Scientist: The surface our nanobody covers combines helices, short strands and loops, with hydrophobic side chains set among charged ones. It belongs to a CGNR zinc finger domain-containing protein from Paenibacillaceae.

The target sequence is: MSPSLSRENFFLTIINQFDEHGVKPGSLEHTLQQLILDIAETVRSKSSLHSDLISRINRVFQEYQAVQLKVGLASQVDLAPMSSSYRHSTDEEQQIVLYTEFIDEPHQWKRLYMEALISLLEAIEKNRLELQRCIQCEAWYIPYQRAHVTKFCSSKCRNRYNYVMRTQKEPNISREEMPI

The starting nanobody is: QVQLQESGGGTVQPGGSLKLSCSAAPEFRYFIKVMGWFRQAPGQEREFVAGIRLLSEITYYADSVKGRFTISRDNAMNAVYLQMNSVKAEDTAVYYCAAGKSPDGVKRPEDYDYWGQGTQVTVSS

Predicted starting complex, target first:
Amino acid sequence: MSPSLSRENFFLTIINQFDEHGVKPGSLEHTLQQLILDIAETVRSKSSLHSDLISRINRVFQEYQAVQLKVGLASQVDLAPMSSSYRHSTDEEQQIVLYTEFIDEPHQWKRLYMEALISLLEAIEKNRLELQRCIQCEAWYIPYQRAHVTKFCSSKCRNRYNYVMRTQKEPNISREEMPI
Amino acid sequence: QVQLQESGGGTVQPGGSLKLSCSAAPEFRYFIKVMGWFRQAPGQEREFVAGIRLLSEITYYADSVKGRFTISRDNAMNAVYLQMNSVKAEDTAVYYCAAGKSPDGVKRPEDYDYWGQGTQVTVSS
């Protein structure tokens, strides 16, 4: 699976858009939505993925039948490695790549949610993923620095939060009232 | 789509106390960002009573209830409570629980996307 390079952290785009959709109980979209959020909350709380949660993931993989396993060739010839003990060039270093491909329409919500699930699982597998929720806008984000953005997704949200707390106004003041 | 269940309404004497509760189904725990209480007396417009941002737990109150009412949330549940103390006759109204998907505002009906059916609170001697 190689889409992580082209779709790094795609799950963040999707998870922060969940509020914009009707959720029909019992649909695959609803199941995926709840699953992605439960996984994200597990990561945020620094808990381990329980076998229970893994079983839910595998059931969704079984139910979602529009993914095909495919084989391709990805060959690359290494030119002159540093050590003389290395193989310098081989015509036989053709590399087989196993990958997955979605075969249903690209803009269906169930497909987008499935892509987001895979993106989230890849982020967990590759690195120790950290997730937080912004205390001002409540969006999910990956914290970059511990000192000054651990509670906020951006300095904009931190500044707005400090303004609201200092002035006791609504959490988001009218845009006509804000300086340019 | 989101169903809000209210409880705790009833009749209470002036100066007494009453606790209202409101809950959303657990599957909506990640989508609801604000919850609040509104009230409507006969012949009156619906008015804001109290609101809370669920993640930060910052609370907001109408001036008419400050110091008498307290909004709070259950840490383990998708539930909010309105503790009504020192109630007055003018607190008589249908109380509506409301939930919103955006944390951008808490005091206006337009800030909320989902509404309960309402529970009657009657303050009488």

Numbering is sequential along each chain, without an antibody scheme. What kind of evidence do we have?

Colleague: The structures and binding outcomes are all predictions, with no measured affinities behind them. Each variant is compared with the baseline, the best design so far.

Scientist: What happens with the binder mutations E27F, R53L and V106L?

Colleague: Predicted binding is sharply reduced. Originally, Arg53 in CDR2 hydrogen-bonds to the target backbone at Ile135 and Gln136, while binder Glu27 and Val106 make backbone hydrogen bonds to target Gln34 and Glu170. Leucine cannot replace arginine's hydrogen bond donors, which may matter, but the variant has no reliable pose to inspect.

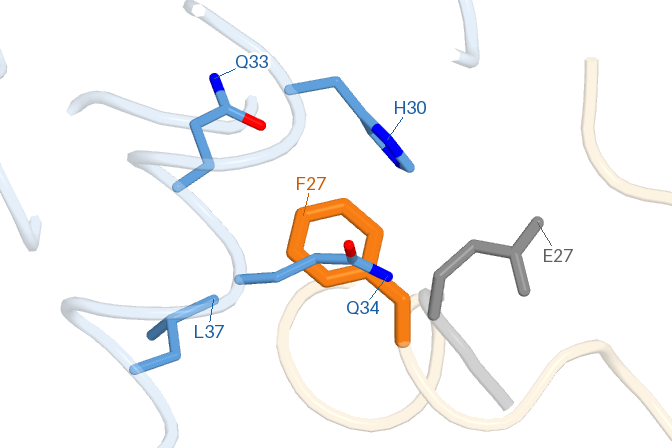
E27F is shown near target His30, Gln33, Gln34 and Leu37, with the old side chain gray, the new one orange and target residues blue. These views use one predicted model apiece and draw its polar contacts as dashes; the text counts only contacts that most of the models share.

Scientist: And I58L in CDR2 with G105L in CDR3?

Colleague: Predicted binding is essentially unchanged, so the baseline stays. Leu58 keeps isoleucine's contact with target Met165 but loses Tyr161, and Leu105 reaches target Arg175. The nanobody shifts, and the gains and losses may cancel.

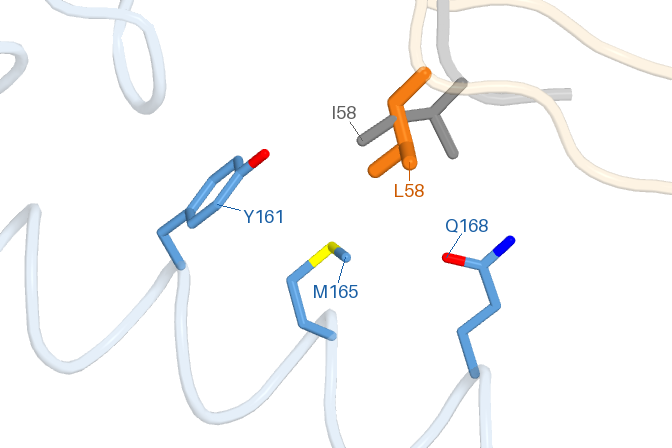
I58L is shown with target Tyr161, Met165 and Gln168.

Scientist: How about Y30L, K33R and D111G?

Colleague: The calculation strongly disfavors them and cannot place the binder with confidence. Tyr30 in CDR1 normally lies against target Leu37 and Glu41 and hydrogen-bonds to Asp38, a bond leucine's side chain cannot make. K33R keeps a positive charge near target Arg133. D111G removes a like charge near target Glu170, but any relief seems insufficient.

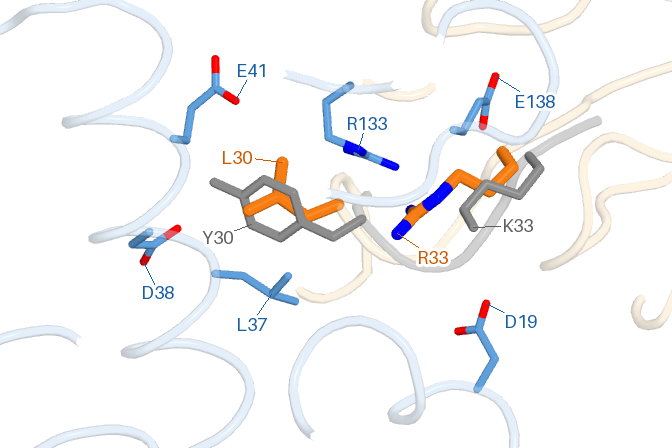
K33R and Y30L appear with target Asp19, Leu37, Asp38, Glu41, Arg133 and Glu138.

Scientist: What do F31R and L55N do?

Colleague: They greatly reduce predicted binding. In the baseline, Phe31 in CDR1 touches target Phe18, Asp19, Gln33 and Leu37, and Leu55 in CDR2 rests against target Arg133 and Glu138. Polar replacements plausibly give up hydrophobic packing, though no dependable pose emerges.

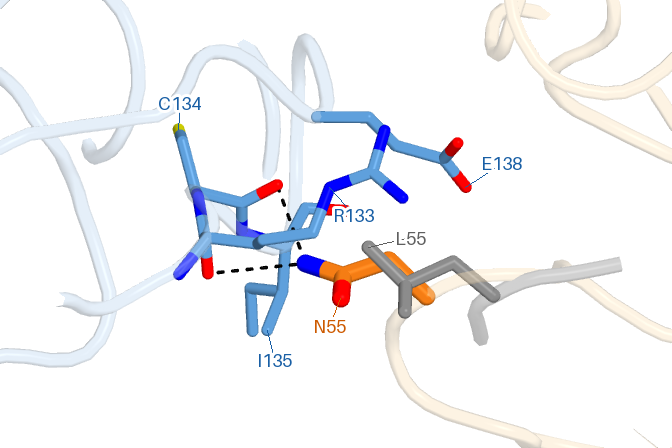
L55N is shown beside target Arg133, Cys134, Ile135 and Glu138.

Scientist: Suppose we combine K33R, D104K and K107Y?

Colleague: That is heavily disfavored, and its placement is uncertain. In the starting CDR3, Asp104 pairs backbone to backbone with target Asn172, and Lys107 lies against target Glu170. Removing that lysine's charge, or putting a bulkier cation beside target Arg133, could be costly, but the effects cannot be separated.

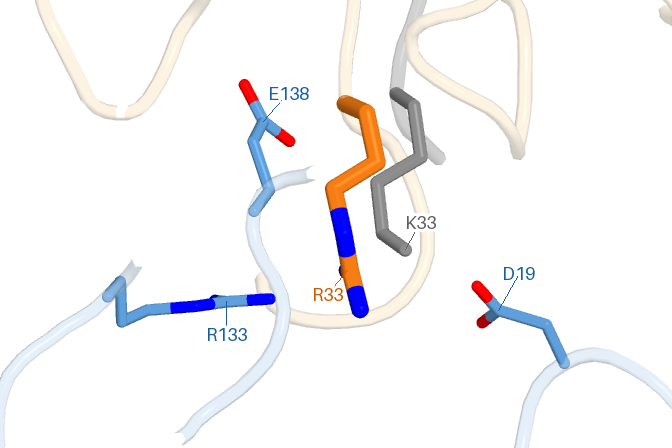
K33R appears with target Asp19, Arg133 and Glu138.

Scientist: What about L55R and I58Y, both in CDR2?

Colleague: Predicted binding falls steeply, leaving no trustworthy pose. Arginine would bring positive charge next to target Arg133, and tyrosine may be too large where isoleucine fits against target Tyr161 and Met165.

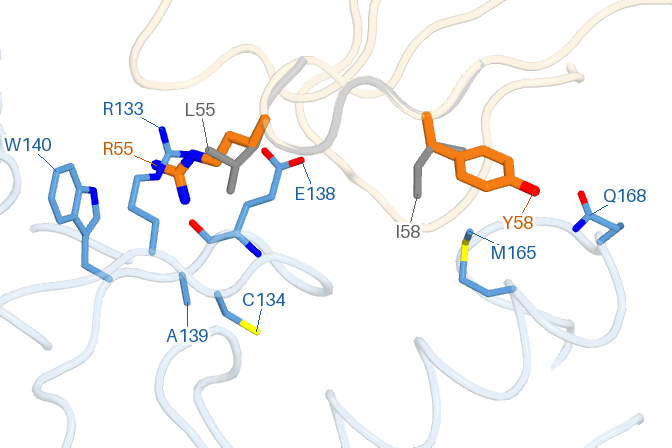
L55R and I58Y are laid onto the baseline pose near target Arg133, Glu138, Trp140, Met165 and Gln168.

Scientist: And E27N with F31N in CDR1?

Colleague: The pair is strongly disfavored, with no convincing bound arrangement. Asparagine could in principle keep Glu27's backbone bond to target Gln34, but it cannot match the Phe31 ring against target Phe18 and Leu37. Either the lost packing or the lost charge might contribute.

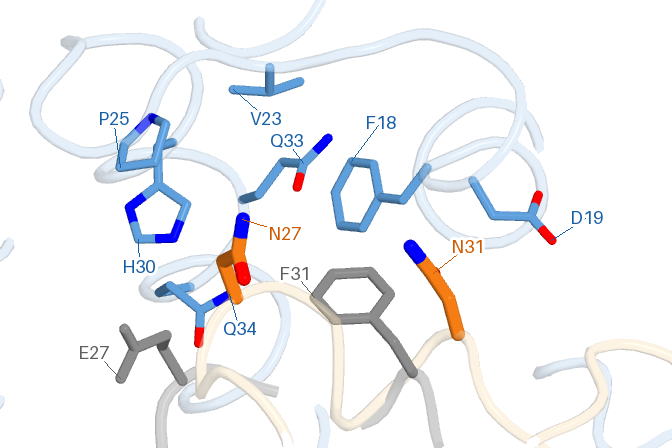
F31N and E27N are shown with target Phe18, Asp19, Gln33 and Gln34.

Scientist: How do Y30R, L55A and D104E fare?

Colleague: Predicted binding is much reduced, and the new contacts are unresolved. D104E is chemically mild, so I suspect the other two: one removes the ring beside target Leu37, and the other trims the side chain covering target Arg133 and Glu138.

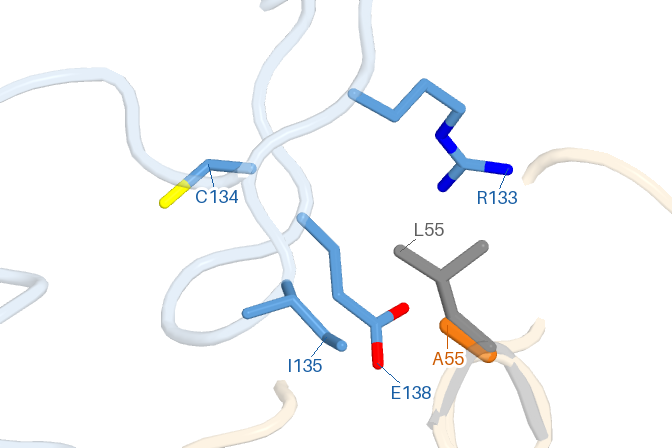
L55A is overlaid on the baseline pose beside target Arg133, Cys134, Ile135 and Glu138.

Scientist: What follows from E27A, R53T and P103V?

Colleague: A large reduction in predicted binding, without a credible pose. Threonine is probably too short to reproduce Arg53's bonds to the target backbone. Valine also removes the CDR3 proline that sits against target Cys137 and Glu138.

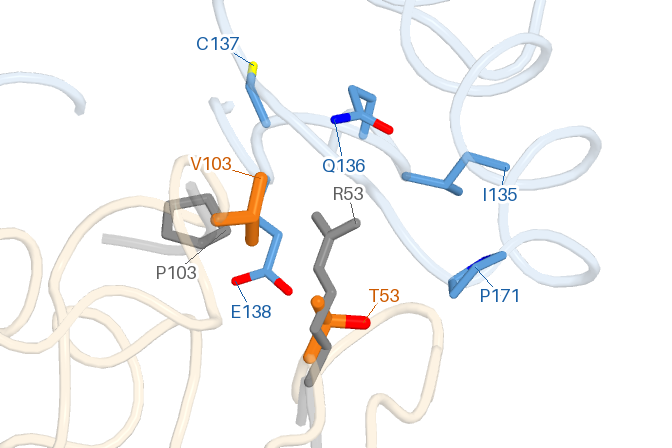
P103V and R53T appear with target Ile135, Gln136, Cys137, Glu138 and Pro171.

Scientist: What about I58L, T59P, P103H and D104K?

Colleague: Predicted binding is improved, and all four enter the baseline. His103 keeps proline's packing against target Cys137 and Glu138 and adds a hydrogen bond to the Cys137 backbone, something proline's ring cannot offer. In the shifted pose, Pro59 gains a backbone bond to target Gln168, Leu58 touches target Met165, and binder Lys33 forms a salt bridge with target Glu138.

Meanwhile, Lys104 gives up the bond to target Asn172, and binder Phe31 leaves target Phe18 and Asp19. The new polar contacts may outweigh these losses, but no single mutation can take the credit.

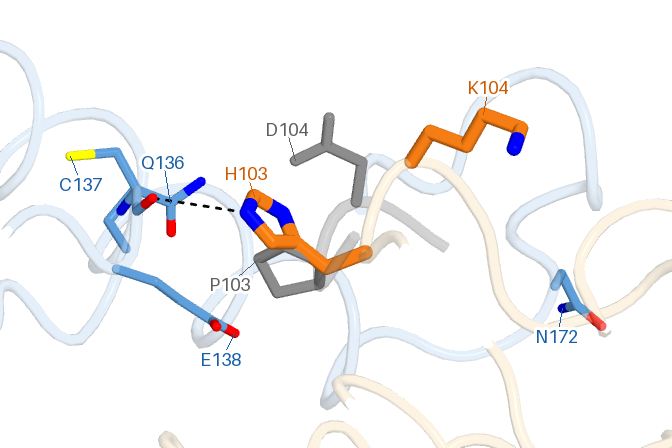
P103H and D104K are shown with target Gln136, Cys137, Glu138 and Asn172.

Scientist: From there, what do Y60F and D113A do?

Colleague: The calculation favors them, so both are carried forward. Tyr60 in CDR2 touches target Gln168, whereas Phe60 also reaches target Val164, a nonpolar neighbor that may suit a ring without a hydroxyl. Binder position 113 makes no lasting contact either way.

As the pose adjusts, binder Lys33 and Arg53 lose salt bridges to target Glu138, and Arg53 gains one with target Glu170. Binder Tyr61 makes a backbone bond to target Gln168, and His103 bonds to the backbone of target Gln136.

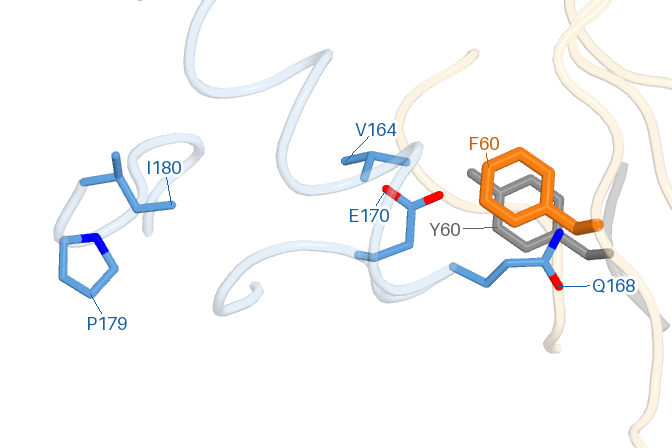
Y60F appears with target Val164, Gln168 and Glu170.

Scientist: And L55P, F60L, V106P and R108E?

Colleague: These are strongly disfavored, and no reliable complex results. Leu55's packing against target Arg133 and Glu138 is at risk, as is Phe60's against target Val164 and Gln168. Binder Val106 and Arg108 have no stable contacts to lose, though two new prolines could distort the loops.

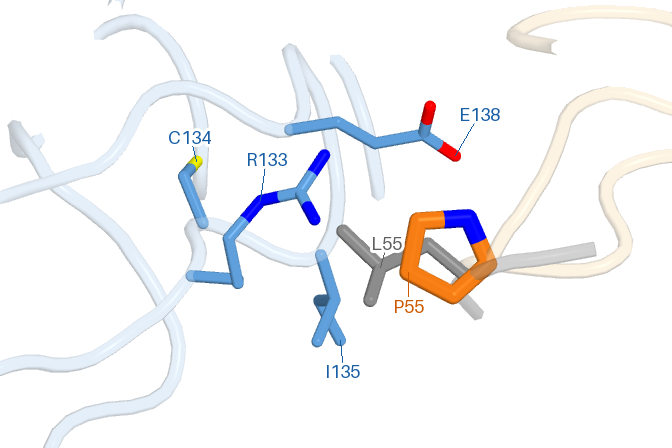
L55P is shown near target Arg133, Cys134, Ile135 and Glu138.

Scientist: What is the result of S56V with G105L?

Colleague: Predicted binding is greatly reduced. Val56 in CDR2 packs against target Ile135, which serine only grazes, and Leu105 reaches target Arg175. But the binder moves: its Arg53 trades target Gln136 and Glu170 for the Ile135 backbone and Glu138, and its Leu58 loses target Val164. Added local packing may come at the expense of the overall fit.

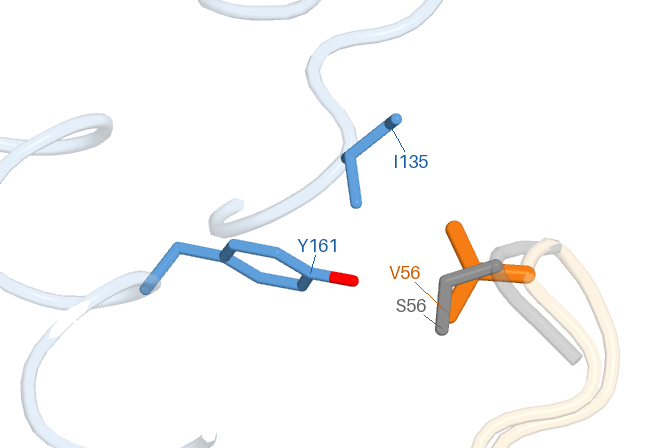
S56V appears beside target Ile135 and Tyr161.

Scientist: How about P59T, F60Y, G100R and K104D?

Colleague: The calculation disfavors this variant by a wide margin. Three mutations restore starting residues. Thr59 loses the backbone bond to target Gln168, and Tyr60 moves from target Val164 and Gln168 to Glu170. Arg100 and Asp104 find no steady partner, while binder Arg53 loses its links to target Gln136 and Glu170. This suggests that the baseline's CDR2 arrangement matters.

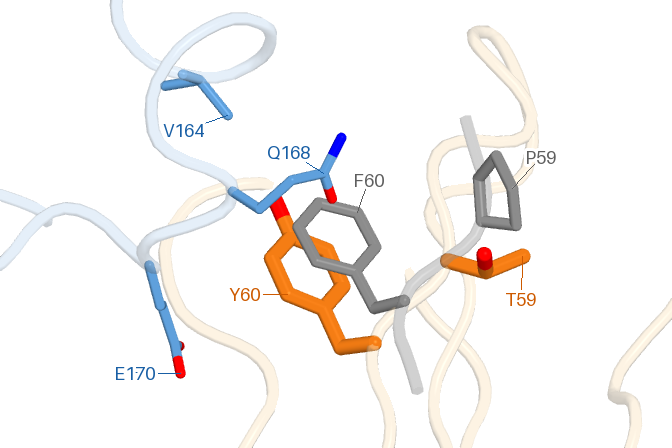
F60Y and P59T are shown with target Val164, Gln168 and Glu170.

Scientist: What happens with F31T, E57G and G105L?

Colleague: They improve predicted binding and join the baseline. None of these positions holds a steady contact before or after, so direct contacts do not explain it. Phe31 has already left its original patch, which may make it replaceable here. Elsewhere, binder Ser56 and Leu58 gain packing against target Ile135 and Tyr161, although Pro59 loses its bond to target Gln168 and Lys104 approaches the like charge of target Arg160.

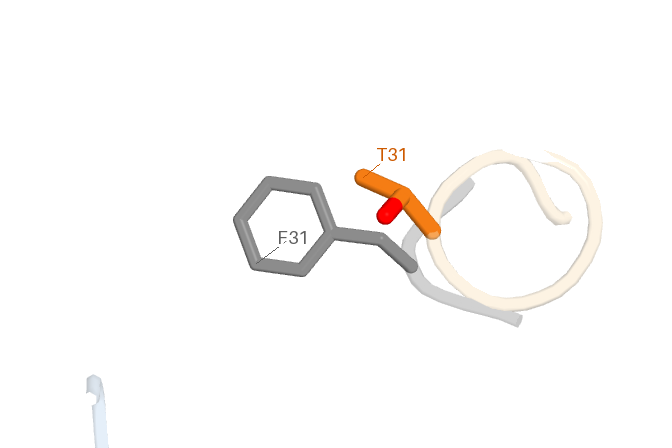
F31T is shown with no target residue close enough to be drawn.

Scientist: And Y30P, R53G, L58I and F60D?

Colleague: Predicted binding is severely reduced, with no dependable pose. L58I restores a starting residue, but the others remove the tyrosine bonded to target Asp38, the arginine linking target Gln136 and Glu170, and the ring against target Val164. Losing them together probably leaves too little to anchor the binder.

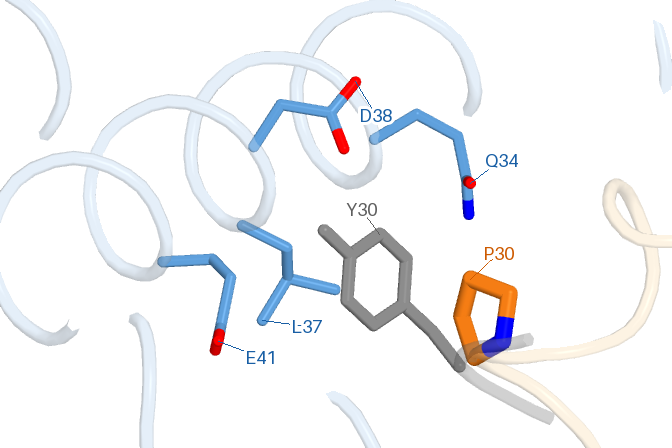
Y30P is laid onto the baseline pose near target Gln34, Leu37, Asp38 and Glu41.

Scientist: Which design comes out best overall?

Colleague: The one carrying F31T, E57G, I58L, T59P, Y60F, P103H, D104K, G105L and D113A. Its predicted binding is greatly improved over the start, and its interface is modelled with confidence.

Its sequence is: QVQLQESGGGTVQPGGSLKLSCSAAPEFRYTIKVMGWFRQAPGQEREFVAGIRLLSGLPFYADSVKGRFTISRDNAMNAVYLQMNSVKAEDTAVYYCAAGKSHKLVKRPEDYAYWGQGTQVTVSS

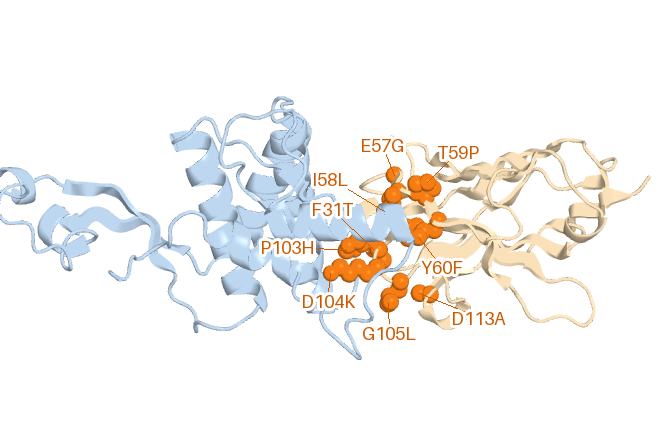
The whole final complex is shown with the target pale blue, the binder pale orange and side chains that differ from the start as orange spheres.

Scientist: So what does this target want from a binder?

Colleague: In CDR1, the predictions favor keeping Arg29 for a salt bridge to target Asp38, and Tyr30 to cover target Leu37 and hydrogen-bond to Asp38. In CDR2, they favor a long, positive Arg53 for target Gln136 and Glu170, plus nonpolar side chains: Leu55 against target Arg133 and Glu138, Leu58 against target Tyr161 and Met165, and Phe60 against target Val164 and Gln168. In CDR3, the favored design uses His103 to both pack and hydrogen-bond along target Gln136 to Glu138.

The predictions argue against replacing binder Glu27, Tyr30, Arg53 or Leu55, and against the combinations containing K33R or S56V. Since every mutation comes with others, these preferences are inferences, and they can change when the pose shifts.